Engineer: A tryptophan on one of the target's helices stands out at this site. The target is an SCP domain-containing protein from Cyanophyceae: MEKQLLNLMILLTSLLAFNQPLMSQSNFKEAILKTHNKYRQEVNLSPLTWSNTLAEDAQKWADHLASLGGDQLKHDPNPNGQGENIWFGTSNQFTYAEMVDGWGQEKQYFVPGRFNLETVSSTGNWSDVGHYTQIVWKNTKKVGCATSTAGGNDILVCRYHPQGNIIGQPVY

The starting minibinder has 67 residues: ETEEERRLRELREEANRIIDELQERKWRREFRERGRGSEGLGMASVRSQVDNIEEVLRILAFLKAQL

The predicted pose of the binder on its target:
């Protein structure tokens, strides 16, 4: 009896330890997709689906930004026809849903219509809405994201295909 | 590629470089001013694919005025 309980506890502990990386990946992907698709549902758009290829491209760029020390953000100069959202903040202070909500809250400044640099944002600054407009870009079908960490900061990169934020085109 | 097509491509590329520069400047300013503790900072890609030379020139003028 006592040996069977010990063996069962060892087995359960091994299963939990073995599954932790998989559960962590699933939680990341689920949080990212759910939060993106919350904003898309609000405007009656089809949900985005996950792309491992986009996630791999996002990981390469996130790691590149981390290699610069984590305090120099720039877009990938070779985006491969992909849209790109980047998030930066202090490590371990934000959930993945909160990171995406930091982009989604830009909806308060979004003026529905075409992505016109002068008028797309009620603030007069197109860069104040660009994360949100990529999230709700009607023609975008897929998203893939990755994180990297450097210097006490987390970097989240999301890649989108087809790319959004095309000047002059309707958002949705 | 015709001369007009090449000129249009080069103007779009210039517009996209300025777009990226403006966003990098905004990020650096916000990073310096706000720090990183209370909410994340970000950057989103924006691209010109306008196929009319007069319209891309107007976009360029607008972007250059912000530099």
């Amino acid at each position: 009896m006592e040996k069977q309980l010990l063996n069962l506890m060892i087995l359960l502990t091994s299963l939990l330890a073995f599954n932790q990386p998989l559960m962590s990946q699933s939680n990341f992907k689920e949080a990212i997709l759910k939060t993106h698709n919350k904003y898309r549902q609000e405007v009656n758009l089809s949900p985005l689906t996950w792309s491992n290829t986009l996630a791999e491209d996002a990981q390469k760029w996130a790691d590149h930004l981390a290699s610069l020390g984590g305090d120099q953000l720039k877009h990938d100069p070779n985006p491969n026809g992909q849209g790109e959202n980047i998030w930066f903040g202090t490590s371990n202070q934000f959930t993945y849903a909160e990171m995406v909500d930091g982009w989604g809250q830009e909806k308060q400044y979004f003026v529905p219509g075409r992505f016109n640099l002068e008028t797309v944002s009620s603030t007069g600054n197109w860069s104040d809405v660009g994360h949100y407009t990529q999230i709700v870009w009607k023609n975008t079908k897929k998203v893939g994201c990755a994180t990297s960490t450097a210097g006490g900061n987390d970097i989240l990169v999301c890649r989108y295909h087809p790319q959004g934020n095309i000047i002059g085109q309707p958002v949705y | 590629e015709t001369e007009e097509e090449r000129r249009l491509r080069e103007l779009r590329e210039e517009a996209n470089r300025i777009i990226d520069e403006l966003q990098e400047r905004k990020w650096r300013r916000e990073f310096r001013e706000r720090g990183r503790g209370s909410e994340g900072l970000g950057m989103a890609s924006v691209r010109s694919q306008v196929d009319n030379i007069e319209e891309v020139l107007r976009i360029l003028a607008f972007l250059k005025a912000q530099l």

How do they meet?

Analyst: Every structure and effect on binding here is a computational prediction, and none is measured. That tryptophan, target Trp126, lies against binder Ile19, Leu22 and Gln23 from the first helix and Val46 from a loop. A binder strand pairs with target Ile86 and Phe88, while the second helix reaches target Leu117, Glu118 and Ile167. All the target residues we discuss are numbered above 70, so lower numbers belong to the binder.

Engineer: What does E24R/E39R do?

Analyst: The modelled interface is essentially unchanged. On the first helix, Arg24 rests against target Lys74 just as glutamate does, and loop position 39 only grazes the target with either charge. The starting design remains the parent sequence, the one each mutant is built from and compared with.

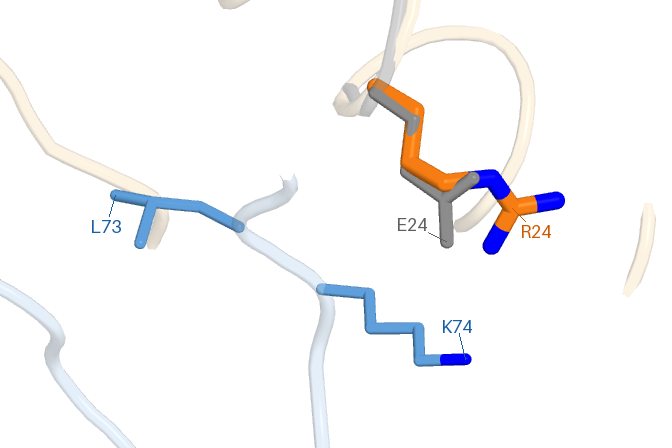
E24R beside target Leu73 and Lys74, with the old side chain gray, the new one orange and target residues blue. Dashes in these pictures mark polar contacts in a single prediction; the discussion ignores those that don't recur across predictions.

Engineer: And S45K, in the loop after the strand?

Analyst: It leaves the modelled interface level and is not kept. Lysine reaches target Pro79 and the Asp76 backbone, but both residues make the same main-chain hydrogen bonds to His75, Glu84 and Asn165, which probably matter more.

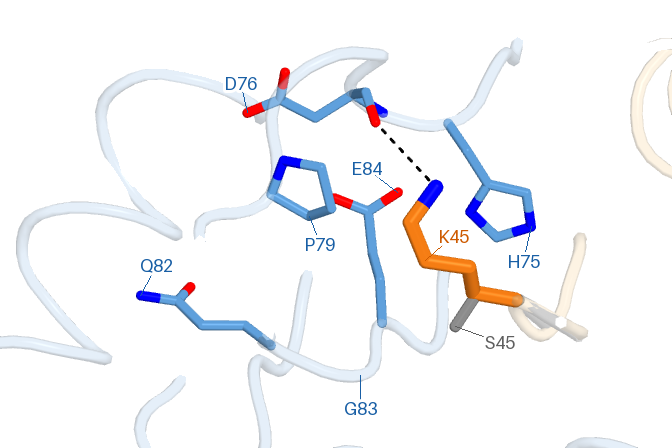
S45K with target His75, Asp76, Pro79 and Glu84.

Engineer: Further along that loop, V50S?

Analyst: The modelled interface improves, and this becomes the parent sequence. The contacts don't explain why: valine merely brushes target Ile167, serine has no lasting contact, and binder Gln23 loses its hydrogen bond to His75.

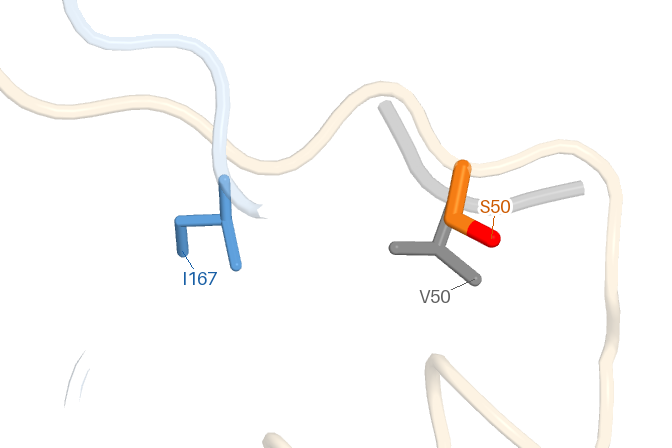
V50S near target Ile167.

Engineer: How about W27F, on the first helix?

Analyst: With this swap the modelled interface improves, so it is carried forward. Phenylalanine keeps tryptophan's contacts with target Asp71, Gln72 and Leu73 and adds Phe88. Binder Leu41 also settles against Phe88, though Lys26 comes away from Ser127. The smaller ring may let helix and strand fit more closely around this partly hydrophobic patch.

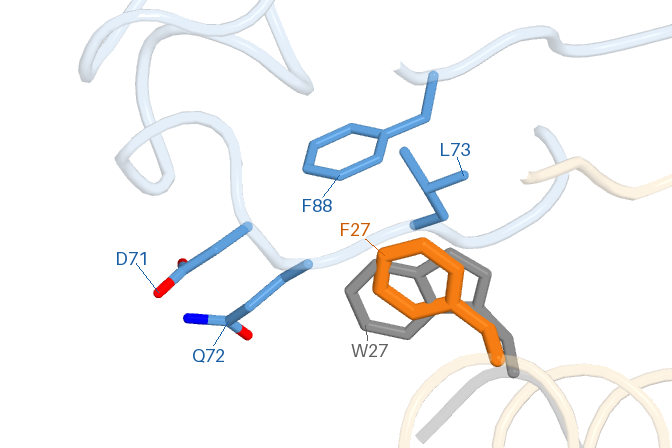
W27F among target Asp71, Gln72, Leu73 and Phe88.

Engineer: What comes of M43I/S45R?

Analyst: No real change in the modelled interface, so neither swap stays. On the strand, Ile43 retains methionine's contacts and adds packing against target Ile86. Arg45 gains a salt bridge to Glu84 but sits near the positive Arg159, so attraction and repulsion may offset each other.

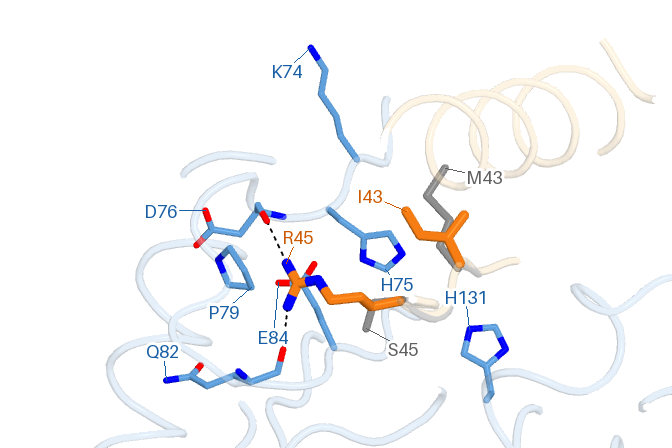
M43I/S45R with target Lys74, His75, Glu84 and His131.

Engineer: And F62Y, on the second helix?

Analyst: The modelled interface holds steady, and the parent sequence stands. Either ring lies against target Leu117 and Glu118. Binder Lys26 regains its contact with Ser127, to no evident benefit.

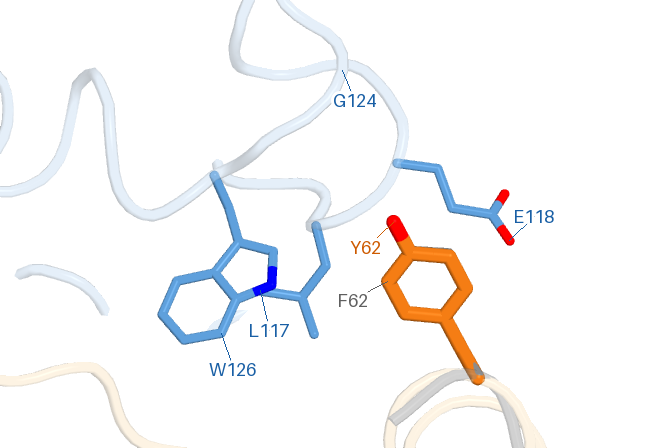
F62Y beside target Leu117 and Glu118.

Engineer: What about G42Q/L63E?

Analyst: The modelled interface deteriorates sharply, and the mutant is dropped. Strand residue Gly42 only skims the target, whereas glutamine presses on target His131 and hydrogen-bonds to it. On the second helix, Glu63 gives up leucine's packing against Leu117. Binder Phe62 also loses Leu117, Leu22 loses Trp126, and Ile59 shifts from Ile167 to Leu117 and Glu118. Crowding at the strand or a charge replacing a hydrophobic contact could be responsible, but this mutant cannot separate them.

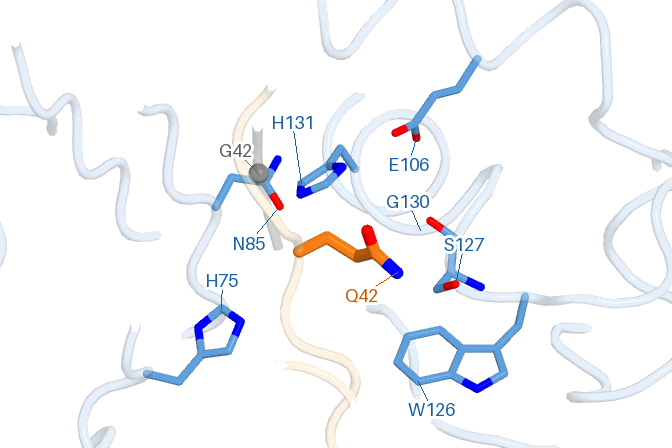
G42Q near target His75, Asn85 and His131, with the old binder laid onto the new pose.

Engineer: How does A44Y, on the strand, fare?

Analyst: Here the modelled interface deteriorates, so alanine stays. Its methyl group sits against target Gly130 and His131. Tyrosine extends to Trp126 and Ser127 and adds hydrogen bonds to the target backbone, but binder Lys26 loses its salt bridge to Asp128, and Ser45 and Val46 lose packing against His75 and Asn165, respectively. The large ring seems to gain contacts at its neighbours' expense.

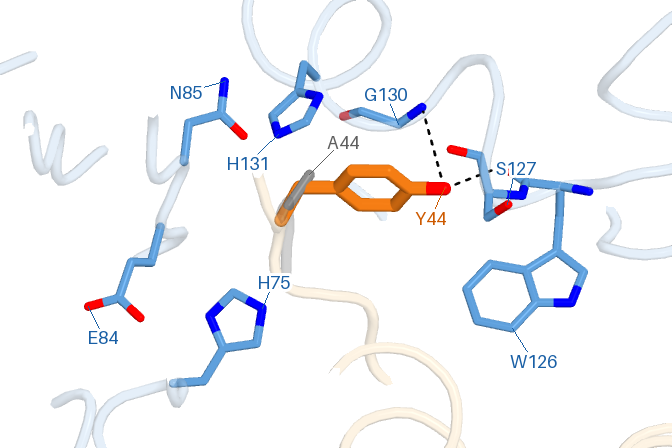
A44Y with target Trp126, Ser127, Gly130 and His131.

Engineer: And Q23L/S48V?

Analyst: The modelled interface improves, and both swaps join the parent sequence. Leu23 lies against target Trp126 as glutamine does, and a nonpolar side chain plausibly suits the indole ring better. Loop position 48 hardly reaches Ile167 either way. Binder Lys26 gains packing and a hydrogen bond at Ser127, while Ser45 and Val46 shed some packing. Neither swap can be credited alone.

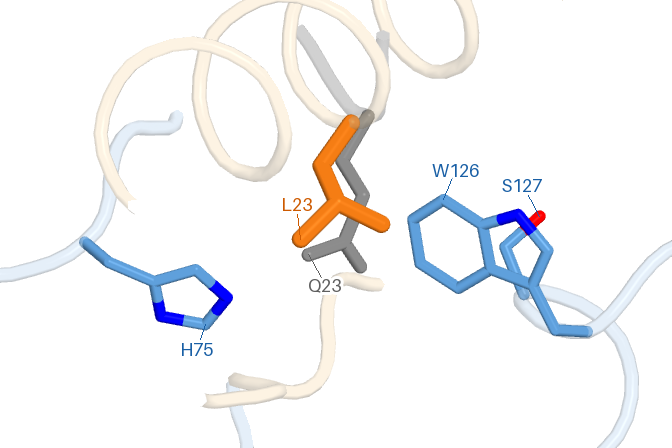
Q23L beside target His75, Trp126 and Ser127.

Engineer: What does M43I do by itself?

Analyst: The modelled interface is much the same, and methionine is retained. Isoleucine preserves the strand's backbone bonds and adds packing against target Ile86, while binder Lys26 loses its hydrogen bonds to Ser127.

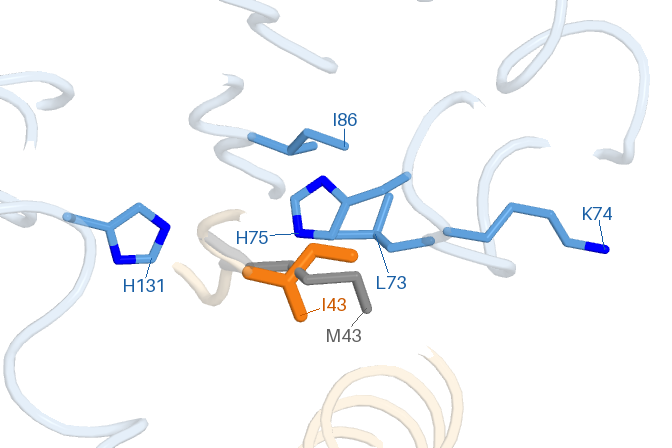
M43I among target Leu73, Lys74, His75 and Ile86.

Engineer: And F62Y on this parent sequence?

Analyst: Again the modelled interface stays level, and the swap is left out. Both rings meet target Leu117 and Glu118, and the added hydroxyl finds no steady hydrogen-bond partner on the target.

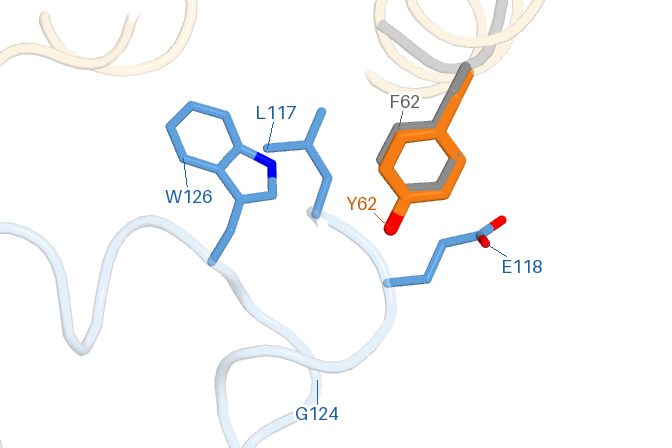
F62Y with target Leu117, Glu118 and Trp126.

Engineer: What about K26R, on the first helix?

Analyst: It makes little difference to the modelled interface, so lysine stays. Both long, positive side chains hydrogen-bond to target Ser127 and form a salt bridge with Asp128.

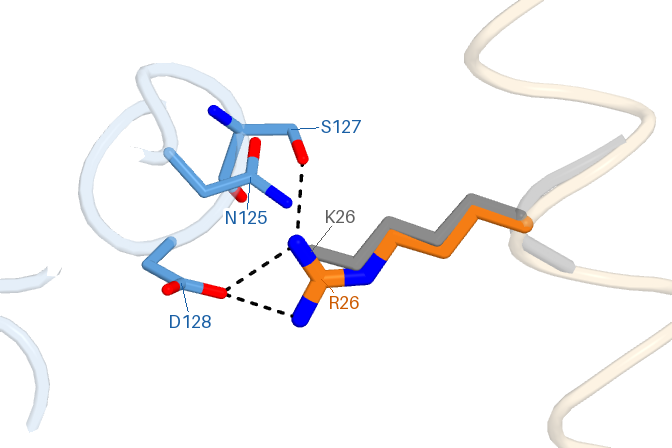
K26R beside target Ser127 and Asp128.

Engineer: And the loop swaps E39M/R47Y?

Analyst: The modelled interface neither improves nor deteriorates appreciably, and the parent sequence is kept. Met39 gains a backbone hydrogen bond to target Trp87 and contact with Gly102, while Tyr47 reaches Pro79, Gln82 and Gln163. Like arginine, it bonds through its backbone to Asn165 and Ile167, which may be that position's main job.

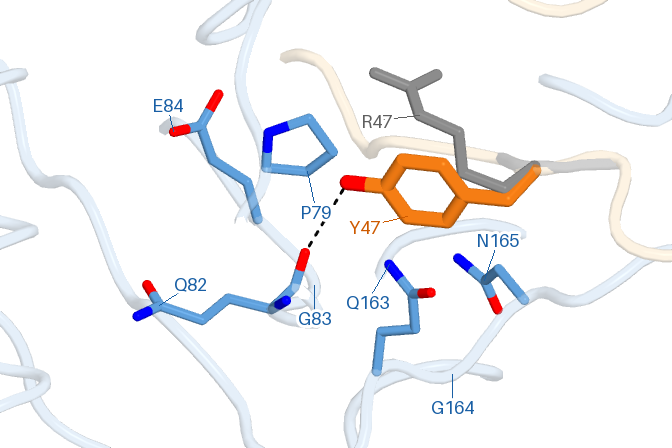
R47Y with target Pro79, Gln82, Gln163 and Asn165.

Engineer: How does M43H turn out?

Analyst: The modelled interface is comparable, and the swap is not adopted. Histidine keeps the contact with target Leu73 and backbone bonds to Ile86 and His131, trading packing against Lys74 and His75 for a backbone bond to His75. Binder Glu24 gains a salt bridge to Lys74, while Lys26 loses some contact with Ser127.

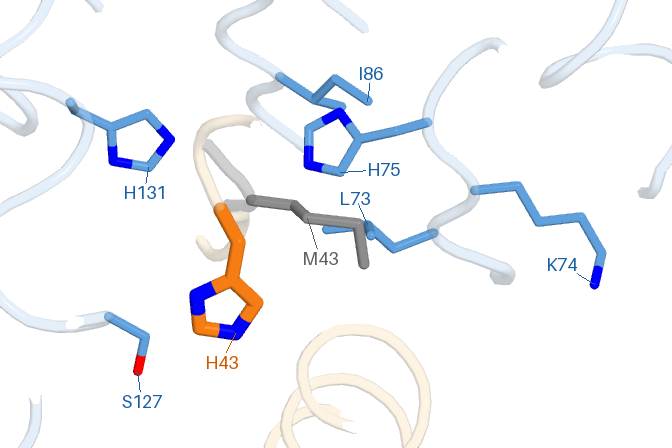
M43H among target Leu73, Lys74, His75 and His131.

Engineer: What happens with F62A?

Analyst: The modelled interface is about the same, and Phe62 remains. Alanine gives up the ring's contacts with target Leu117 and Glu118, while binder Val46 regains Asn165. That suggests the ring contributes little overall.

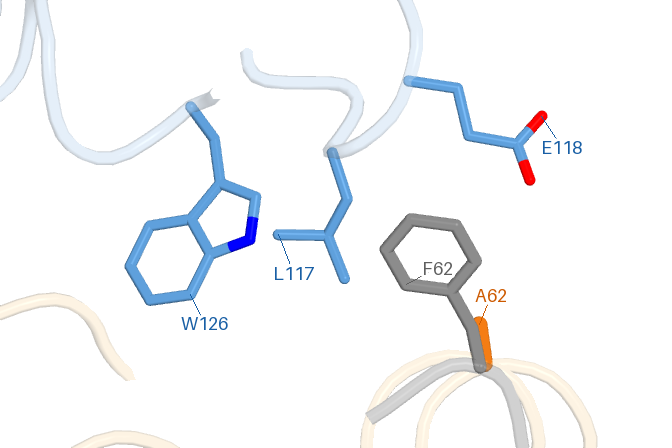
F62A near target Leu117, Glu118 and Trp126.

Engineer: And F31Y/I59L, one swap on each helix?

Analyst: This mutant leaves the modelled interface where it is, so neither swap carries over. Tyr31 meets target Asp71 and Phe88 as phenylalanine does. Leu59 keeps isoleucine's contact with Ile167 and adds Leu117.

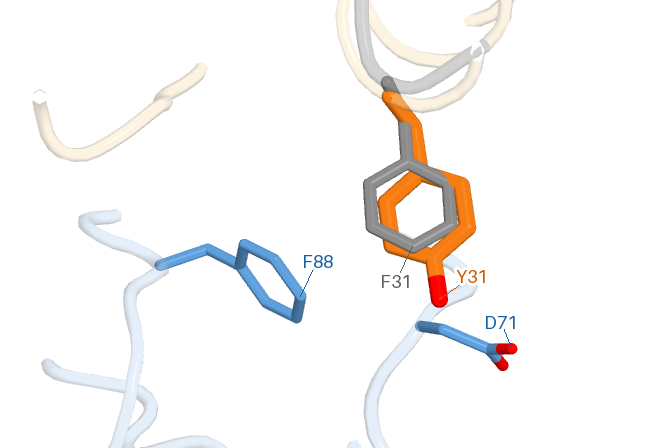
F31Y beside target Asp71 and Phe88.

Engineer: What about L41M/M43L, both on the strand?

Analyst: The modelled interface shows no clear change, and the parent sequence stands. Met41 lies against target Phe88 like leucine, and Leu43 keeps Leu73 and His75 but loses Lys74. The backbone pairing survives, which probably explains the tolerance.

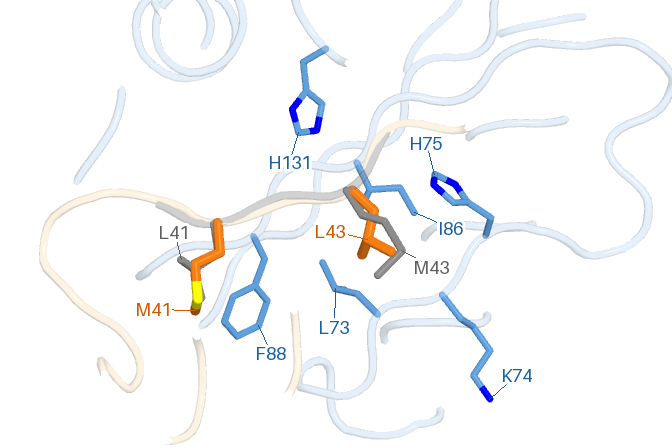
L41M/M43L with target Leu73, His75, Ile86 and Phe88.

Engineer: Which design is best overall?

Analyst: The one carrying Q23L/W27F/S48V/V50S. Its modelled interface improves greatly on the start and is predicted with confidence: ETEEERRLRELREEANRIIDELLERKFRREFRERGRGSEGLGMASVRVQSDNIEEVLRILAFLKAQL

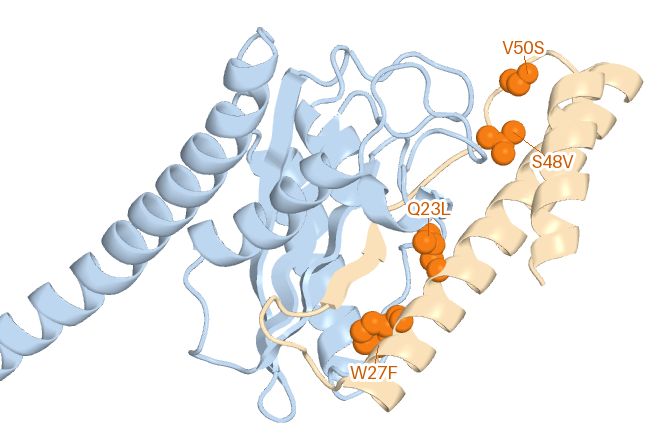
The whole final complex, with the target pale blue, the binder pale orange and side chains that differ from the start as orange spheres.

Engineer: So what does this target want from a binder?

Analyst: The predictions favor a strand and loop, binder positions 41 to 47, whose backbone bonds to target Phe88, Ile86, Glu84, Asn165 and Ile167. Around that, they favor nonpolar side chains at 19, 22, 23 and 46 against Trp126, and aromatic rings at 27 and 31 by Phe88, with phenylalanine preferred over tryptophan at 27. Lysine or arginine at 26 suits Ser127 and Asp128, and serine is preferred over valine at 50. The best model also places Arg36 against Thr90 and Asn153, and aliphatic residues at 59 and 63 against Ile167 and Leu117.

Positions 43, 45 and 62 accept varied side chains without predicted gain. The predictions favor keeping position 44 small, and avoiding glutamine at 42 combined with glutamate at 63.